# Designing an antibody Fv against a DUF1493 family protein

The target is a DUF1493 family protein from Weeksellaceae, possibly a single domain of it: MLHFKIINNPTEEDVILFFKQHGAYSDRDGIHTVLNTTDRDYLDLIEMFEEFFTIFNLIKNPEDFDVDKYFYEQTFSDFIKWLFCIKNKNLPVYPPITIAHMIEVVKRKEWFEPE

The starting Fv, numbered sequentially along each chain: VH: DVQLQESGPSLVKPSQTLSLTCSVTGDSLSSILWSWIRKFPGNRLEYMGYVLINDDTYYNPSLKSRISITRDTSKNQYYLDLNSVTTEDTATYYCANFPVDYWGQGTLVTVSA VL: DIVLTQSPATLSVTPGNSVSLSCRASQSVQQFLHWYQQKSHESPRLLIKYAKKRESGIPSRFRGRGRGTRFRLSINSVETEDFGMYFCQQFFGQPFTFGGGTKLEIK

The two are predicted to dock like this:
């Protein structure tokens, strides 16, 4: 049975430990590790964000957080380009959500958009 | 709106060619490709292939050279030919347009001696 | 071929309760995945396109989520009209493939 503990006075180390425990901390990149990447399992990513917002008590309804907002959204045009063998040259680059960004979210006690 | 209707024989003998017609009514200019899909007994669906508005085709490799999908824009129809059928080709055959928004009613084709 | 594995094969539910159906791809299909409903003696009906977009006329109790290899279709407060077969279909890799289906039935 999953048990969680709300952290009332979170520190930077609490945030880093959270992502280490989820296997989402890269020793190479440190706190600049990017979280919104396509090589992560998407449902696992959703669950990690929901747990993060629950443990750090940052959002009223953590399951309402829309992580899809921070990924390129595939369109009918993309499918047509693929179907006709047309390369998609200029895919949008979304702002990374880094562990550093999540540390700032905890410090400010509110979600704010990455830059 | 687009409406699709399959027509053709309901019984085909082994080794023969199964030939079906899909008649398309409505605004066909909204469709990019036209597909044939079949549902086997036991609820398994198989995407057989498609023809594009530029007449390029794609066929499922499981059907190899047995399958041909063609169209006649003057009649607003497209066709399935499946050669050398066996009892394993018994299925309900659907035509559909992409992005698979509309399906025909389906036609059951039985392959039996 | 990209294999789509749907689970559970059968899901028994009392109307009014909520359910979640799973579709797993053997490799990433990005968001090129559709969900279909098929009732007895009917043609498949498109419910969710591009993993999460409800087709016009589909009730809001249907919700799709997923990207890559794992996808979920949720039905909040199942109604009697919702019973039937549910299929996922990928259109990222040729040949396009369907999952084996989940039968949603009354408990």
């Amino acid at each position: 049975m999953l048990h969680f503990k709300i952290i009332n006075n979170p520190t930077e180390e609490d945030v880093i430990l959270f992502f280490k425990q989820h296997g989402a901390y890269s020793d190479r990149d440190g706190i600049h590790t990017v979280l919104n990447t396509t090589d992560r399992d998407y449902l696992d990513l959703i669950e990690m964000f929901e747990e993060f917002f629950t443990i750090f008590n940052l959002i009223k309804n953590p399951e309402d957080f829309d992580v899809d907002k921070y990924f390129y959204e595939q369109t009918f045009s993309d499918f047509i380009k693929w179907l006709f063998c047309i390369k998609n040259k200029n895919l949008p680059v979304y702002p990374p959500i880094t562990i550093a960004h999540m540390i700032e979210v905890v410090k400010r006690k509110e979600w704010f958009e990455p830059e | 709106d687009v409406q699709l209707q399959e027509s053709g024989p309901s019984l085909v003998k082994p080794s023969q060619t199964l030939s079906l017609t899909c008649s398309v009514t409505g605004d066909s200019l909204s469709s990019i490709l036209w597909s044939w899909i079949r549902k086997f007994p036991g609820n398994r669906l198989e995407y057989m292939g498609y023809v594009l508005i530029n007449d390029d085709t794609y066929y499922n490799p499981s059907l190899k050279s047995r399958i041909s999908i063609t169209r006649d824009t003057s009649k607003n129809q497209y066709y399935l030919d499946l050669n050398s059928v066996t009892t394993e080709d018994t299925a309900t055959y659907y035509c559909a347009n992409f992005p698979v928004d509309y399906w025909g009613q389906g036609t059951l084709v039985t392959v039996s001696a | 071929d990209i294999v789509l594995t749907q689970s559970p094969a059968t899901l028994s539910v009392t109307p009014g309760n909520s359910v979640s159906l799973s579709c797993r791809a053997s490799q990433s299909v990005q968001q090129f995945l559709h969900w279909y409903q098929q009732k007895s003696h009917e043609s498949p009906r498109l419910l969710i396109k591009y993993a999460k977009k409800r087709e016009s006329g589909i009730p809001s109790r249907f919700r799709g989520r997923g990207r890559g290899t794992r996808f979920r279709l949720s039905i909040n407060s199942v109604e009697t009209e919702d019973f039937g077969m549910y299929f996922c279909q990928q259109f990222f890799g040729q040949p396009f493939t369907f999952g084996g289906g989940t039968k949603l039935e009354i408990k």

Every structure and verdict here comes from computation, and no affinity has been measured.

## Round 1: H:L33Y + L:F32V

What follows from tyrosine in the binder's heavy chain (H:), at CDR-H1, together with valine in its light chain (L:), at CDR-L1?

Prediction: The pair is predicted to bind worse than the starting design, which remains the parent. There, L:F32 lies against Q74, D78 and F79 (target residues carry no prefix), while H:L33 grazes L83. The variant has no reliable pose. Valine may be too short or tyrosine too bulky, but their effects cannot be separated.

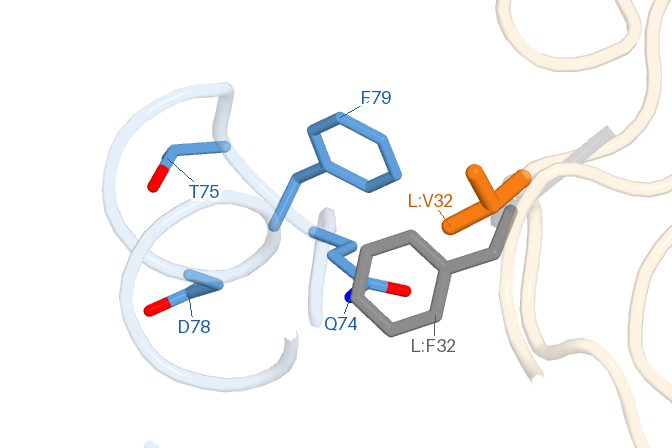
L:F32V beside target Q74, D78 and F79, with the old side chain gray, the new one orange and target residues blue. These views use one predicted model apiece and draw its polar contacts as dashes; a bond that most other predictions lack is treated as absent in the text.

## Round 2: L:F32M

How does methionine fare at the same CDR-L1 position?

Prediction: It comes out ahead in the prediction, and the variant becomes the parent. L:M32 touches Q74, D78 and F79, just as phenylalanine did. With the partners unchanged, the gain may come from fit: a long, flexible, nonpolar side chain can adapt to a surface where a rigid ring cannot.

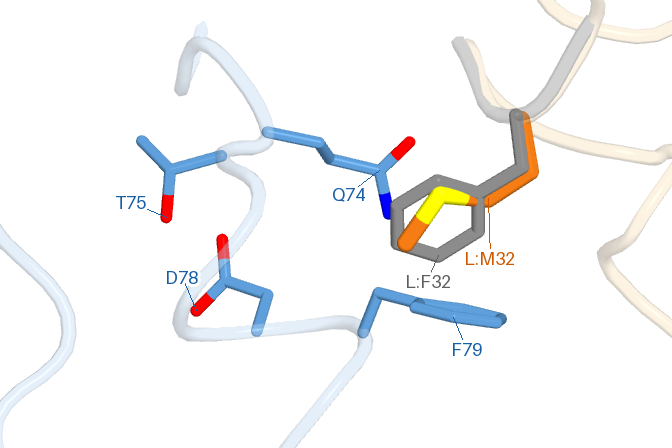
L:F32M with target Q74, D78 and F79.

## Round 3: L:Q31H

Can histidine replace the neighbouring glutamine in CDR-L1?

Prediction: Predicted affinity is much lower, and the parent stays. L:Q31 rests against Q74 in a target loop, making hydrogen bonds that involve the backbones of both residues. No dependable pose emerges with histidine. Its ring plausibly lacks the reach and bonding geometry of the glutamine amide.

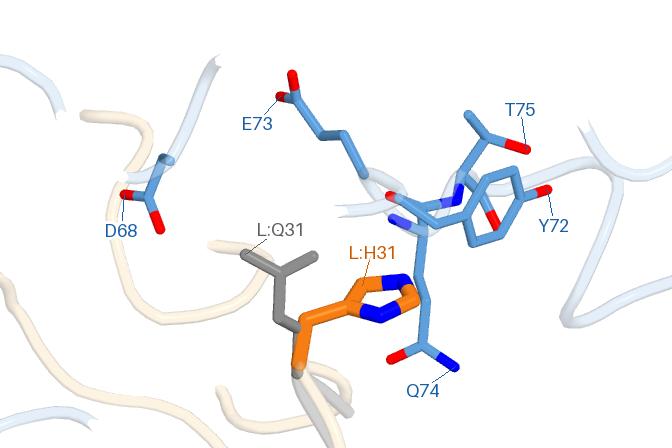
L:Q31H laid onto the parent's pose, near target Y72, E73 and Q74.

## Round 4: H:I32V

Does removing one carbon from this CDR-H1 side chain matter?

Prediction: The substitution is predicted to be tolerated, with no clear gain, so it is not kept. Both isoleucine and valine contact I80 and F84. The smaller branched side chain apparently covers this hydrophobic patch about as well.

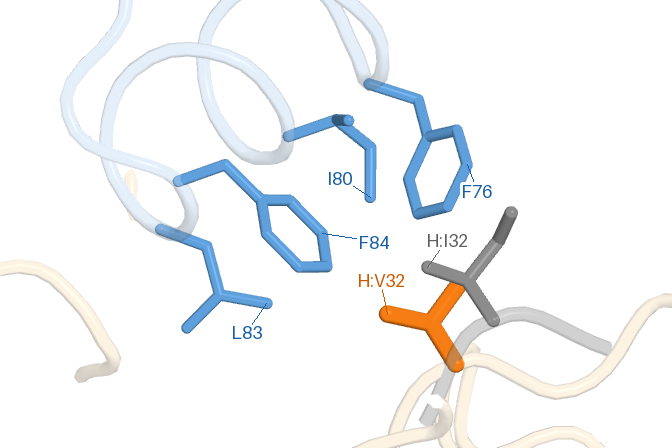
H:I32V with target I80 and F84.

## Round 5: L:Q31N + L:M32P

What do a shorter amide and a proline do side by side in CDR-L1?

Prediction: This variant is a poorer predicted binder and is dropped. In the parent, L:Q31 hydrogen-bonds to Q74, and L:M32 spans Q74, D78 and F79. The variant cannot be placed with confidence. Asparagine shortens the reach, while proline restricts the backbone and removes its NH; either could disturb the loop.

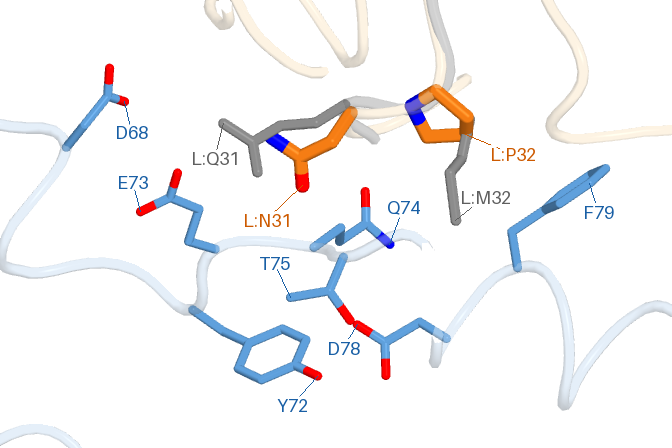
L:Q31N + L:M32P laid onto the parent's pose, near target Q74, D78 and F79.

## Round 6: H:I53Q

What happens when a CDR-H2 isoleucine becomes polar?

Prediction: Predicted affinity is about the same, and the parent is retained. Neither residue holds a lasting contact with the target, which may explain the tolerance. Elsewhere, H:I32 loses F84, H:L52 loses L83 and L:Y50 loses F76, without an evident net cost.

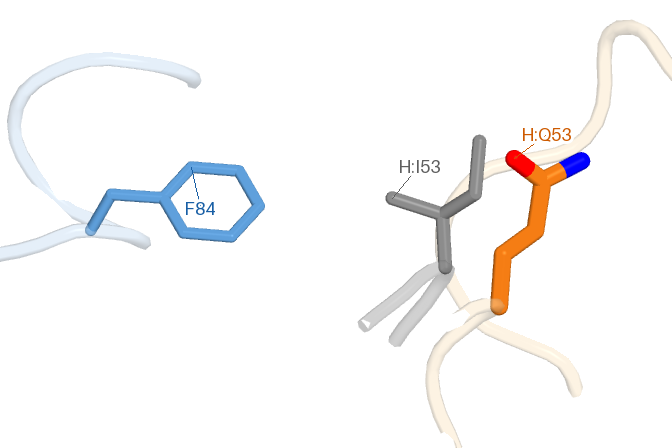
H:I53Q with target F84.

## Round 7: L:K53D

What is the effect of reversing a charge in CDR-L2?

Prediction: The reversal is predicted to be damaging and is not adopted. L:K53 only brushes E73 and Q74, yet the aspartate variant has no trustworthy pose. Charges act beyond direct contact, so placing a carboxylate near E73 probably turns attraction into repulsion.

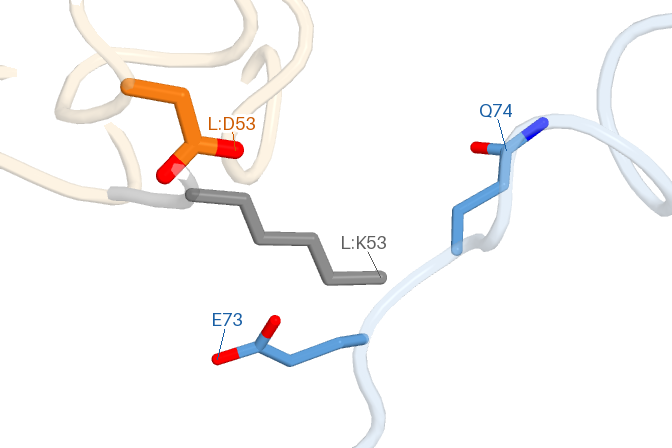
L:K53D near target E73 and Q74.

## Round 8: H:N54D + L:Q30E

Can two amides, in CDR-H2 and CDR-L1, give way to their matching acids?

Prediction: The pair falls far behind in the prediction, leaving the parent in place. H:N54 has only a glancing contact with F84, whereas L:Q30 lies against Q74 and hydrogen-bonds to it. No convincing pose remains. Both substitutions remove a hydrogen-bond donor and add negative charge against an acidic target, so either could be responsible.

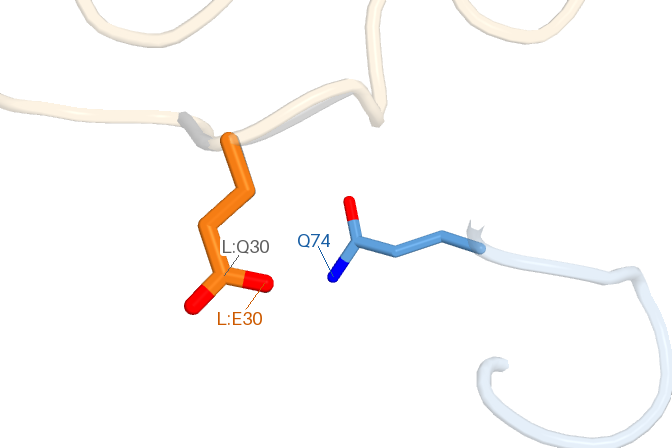
L:Q30E laid onto the parent's pose, beside target Q74.

## Round 9: L:Y50P

How does proline compare with tyrosine in CDR-L2?

Prediction: It is predicted to bind much worse, and tyrosine stays. L:Y50 sits against T75 and F76, where the target's loop meets a helix. With proline, the model finds no credible pose. Losing the broad aromatic surface is a likely cause, though proline could also distort the binder's backbone.

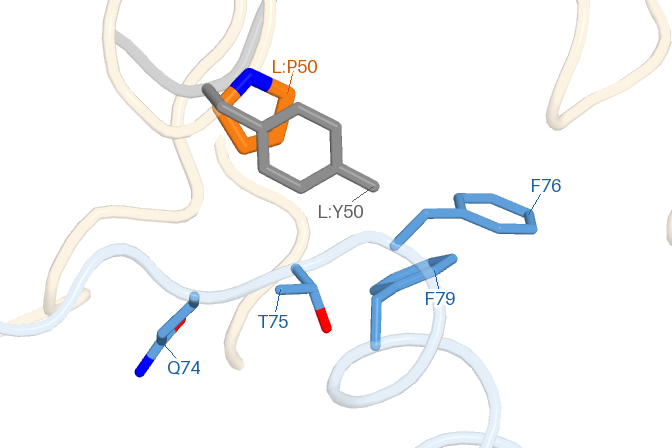
L:Y50P with target T75 and F76.

## Round 10: L:F92V

What if a CDR-L3 phenylalanine shrinks to valine?

Prediction: The two designs come out level in the prediction, so the parent continues. Either side chain makes only marginal contact with W82. The aromatic ring seems to contribute little here.

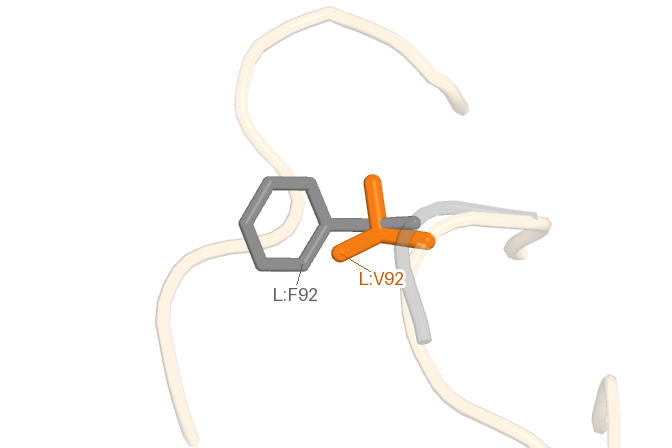
L:F92V, with no target residue close enough to be drawn.

## Round 11: H:L33I + L:F96Y

What comes of two conservative substitutions, in CDR-H1 and CDR-L3?

Prediction: Together they make a far poorer predicted binder and are discarded. In the parent, H:L33 contacts L83, and L:F96 nestles against F79 and W82. The variant's pose is uncertain. Isoleucine branches closer to the backbone, and tyrosine brings a hydroxyl to a nonpolar surface. Either might spoil close packing, but this round cannot say which.

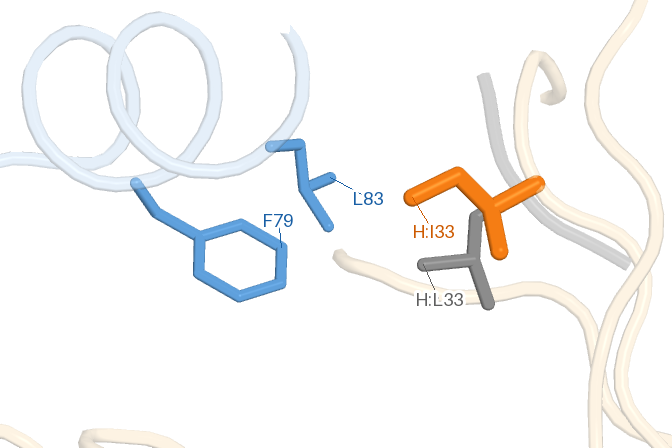
H:L33I laid onto the parent's pose, near target F79 and L83.

## Round 12: L:F92S + L:Q94K

How do serine and lysine fare together in CDR-L3?

Prediction: The pair is predicted to be advantageous and forms the new parent. L:S92 skims W82 as phenylalanine did, and L:K94 takes over glutamine's packing against that ring. Lysine can lay its carbon chain along tryptophan, and its charge may suit the acidic target. The contacts are unchanged, however, and neither substitution can be credited alone.

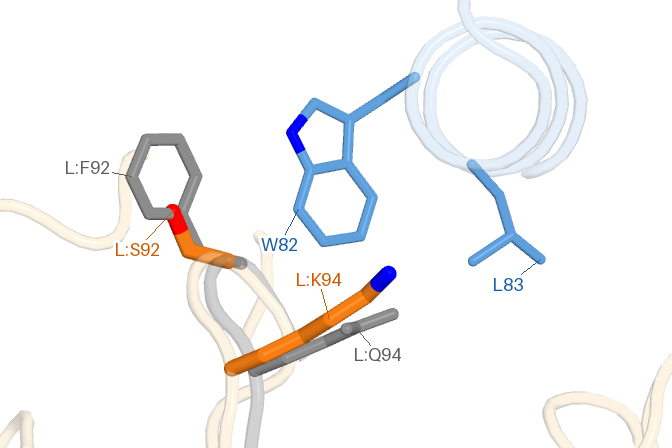
L:F92S + L:Q94K with target W82 and L83.

## Round 13: H:L33W

What does tryptophan do in place of this CDR-H1 leucine?

Prediction: It comes out behind in the prediction, so leucine is kept. H:W33 retains the contact with L83 and also reaches F79, but neighbouring H:I32 loses F84. Touching more of the target need not mean fitting it better. Tyrosine and isoleucine also appeared here in losing pairs, which is consistent with a preference for leucine's shape.

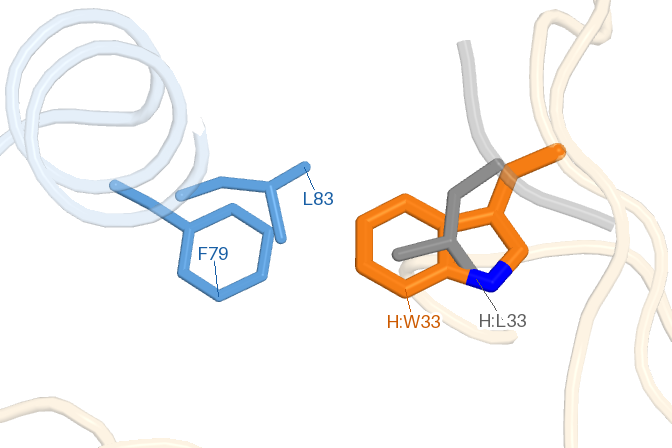
H:L33W with target F79 and L83.

## Round 14: H:I53F + H:F98L

What results from adding a ring in CDR-H2 and removing one in CDR-H3?

Prediction: The variant is a better predicted binder and takes over as parent. H:F53 just reaches F84, where isoleucine had no stable contact. Position H:98 has no persistent partner in either design. Meanwhile, H:I32 loses F84 and H:L52 loses L83. These contacts do not explain the gain or assign it to either substitution.

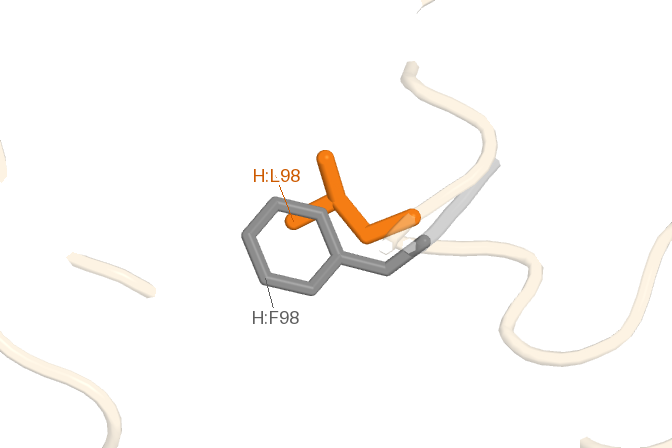
H:F98L, with no target residue near enough to be shown.

## Round 15: L:M32H

Can histidine stand in for the CDR-L1 methionine?

Prediction: It is predicted to be severely damaging, and the parent holds. L:M32 lies across Q74, D78 and F79, while the histidine variant has no well-defined pose. Since phenylalanine made the same contacts, a ring as such is unlikely to be the problem. Histidine's polarity and shorter reach probably suit F79 poorly.

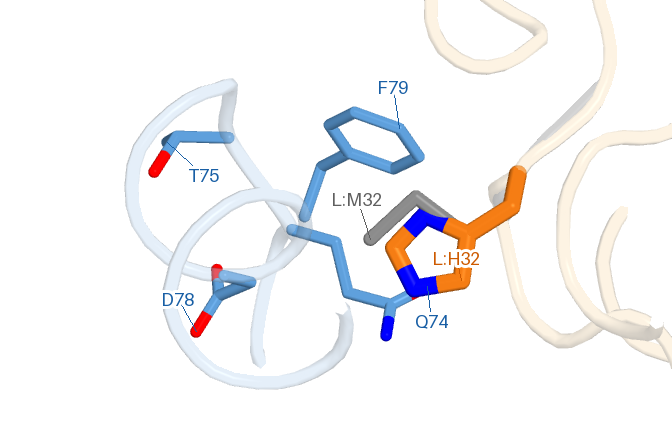
L:M32H laid onto the parent's pose, near target Q74, D78 and F79.

## Round 16: H:L52Y + L:K52N

What happens with tyrosine in CDR-H2 and asparagine in CDR-L2?

Prediction: The pair is predicted to bind better and is carried forward. H:Y52 contacts F84, as leucine did. L:N52 hydrogen-bonds to D68 and E73, replacing lysine's salt bridges to both. E73 also gains a hydrogen bond from L:Q31 and a salt bridge from L:K53. The smaller asparagine may let these neighbours share E73, although tyrosine could equally account for the improvement.

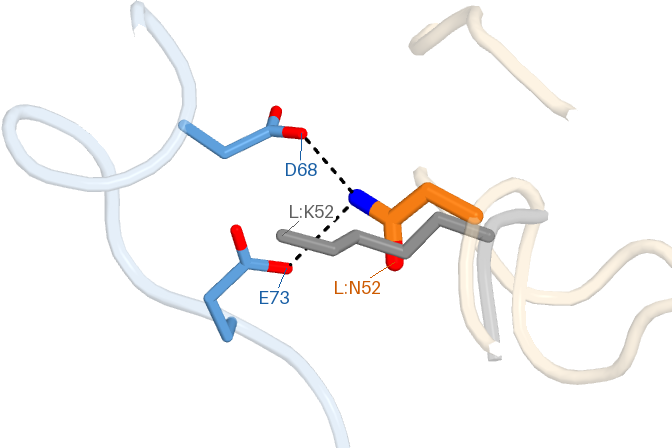
L:K52N with target D68 and E73.

## What this target wants from a binder

The best design overall comes from round 16: VH: DVQLQESGPSLVKPSQTLSLTCSVTGDSLSSILWSWIRKFPGNRLEYMGYVYFNDDTYYNPSLKSRISITRDTSKNQYYLDLNSVTTEDTATYYCANLPVDYWGQGTLVTVSA VL: DIVLTQSPATLSVTPGNSVSLSCRASQSVQQMLHWYQQKSHESPRLLIKYANKRESGIPSRFRGRGRGTRFRLSINSVETEDFGMYFCQQFSGKPFTFGGGTKLEIK

It carries H:L52Y + H:I53F + H:F98L + L:F32M + L:K52N + L:F92S + L:Q94K. Its predicted affinity is much higher than the starting design's, and the modelled interface is moderately confident.

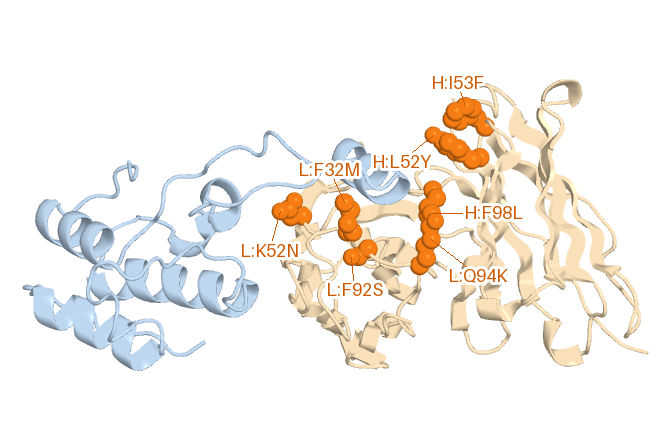
The final complex, with the target pale blue, the binder pale orange and side chains that differ from the start as orange spheres.

On the target's hydrophobic helix, the predictions favor well-fitted nonpolar and aromatic side chains. These include methionine at L:32 against F79, leucine at H:33 against F79 and L83, and tyrosine at L:50 against T75 and F76. H:P99, L:F91 and L:F96 also cover F79, while L:K94 and L:F96 meet W82, and H:Y52 meets F84.

Around D68, E73 and Q74, they favor hydrogen-bond donors and positive charge: L:Q30, L:Q31, L:N52 and L:K53. Light-chain framework arginines extend this pattern, with salt bridges from L:R65 to E50, L:R67 to D68 and E73, L:R70 to D41 and D44, and L:R72 to E47. No round tests those arginines.

The predictions leave some freedom at H:32, H:53 and L:92. They argue against acid at L:53, histidine at L:31 or L:32, proline at L:50 and tryptophan at H:33. Acids at L:30 and H:54, and tyrosine at L:96, are also suspect, though each appears only in a pair.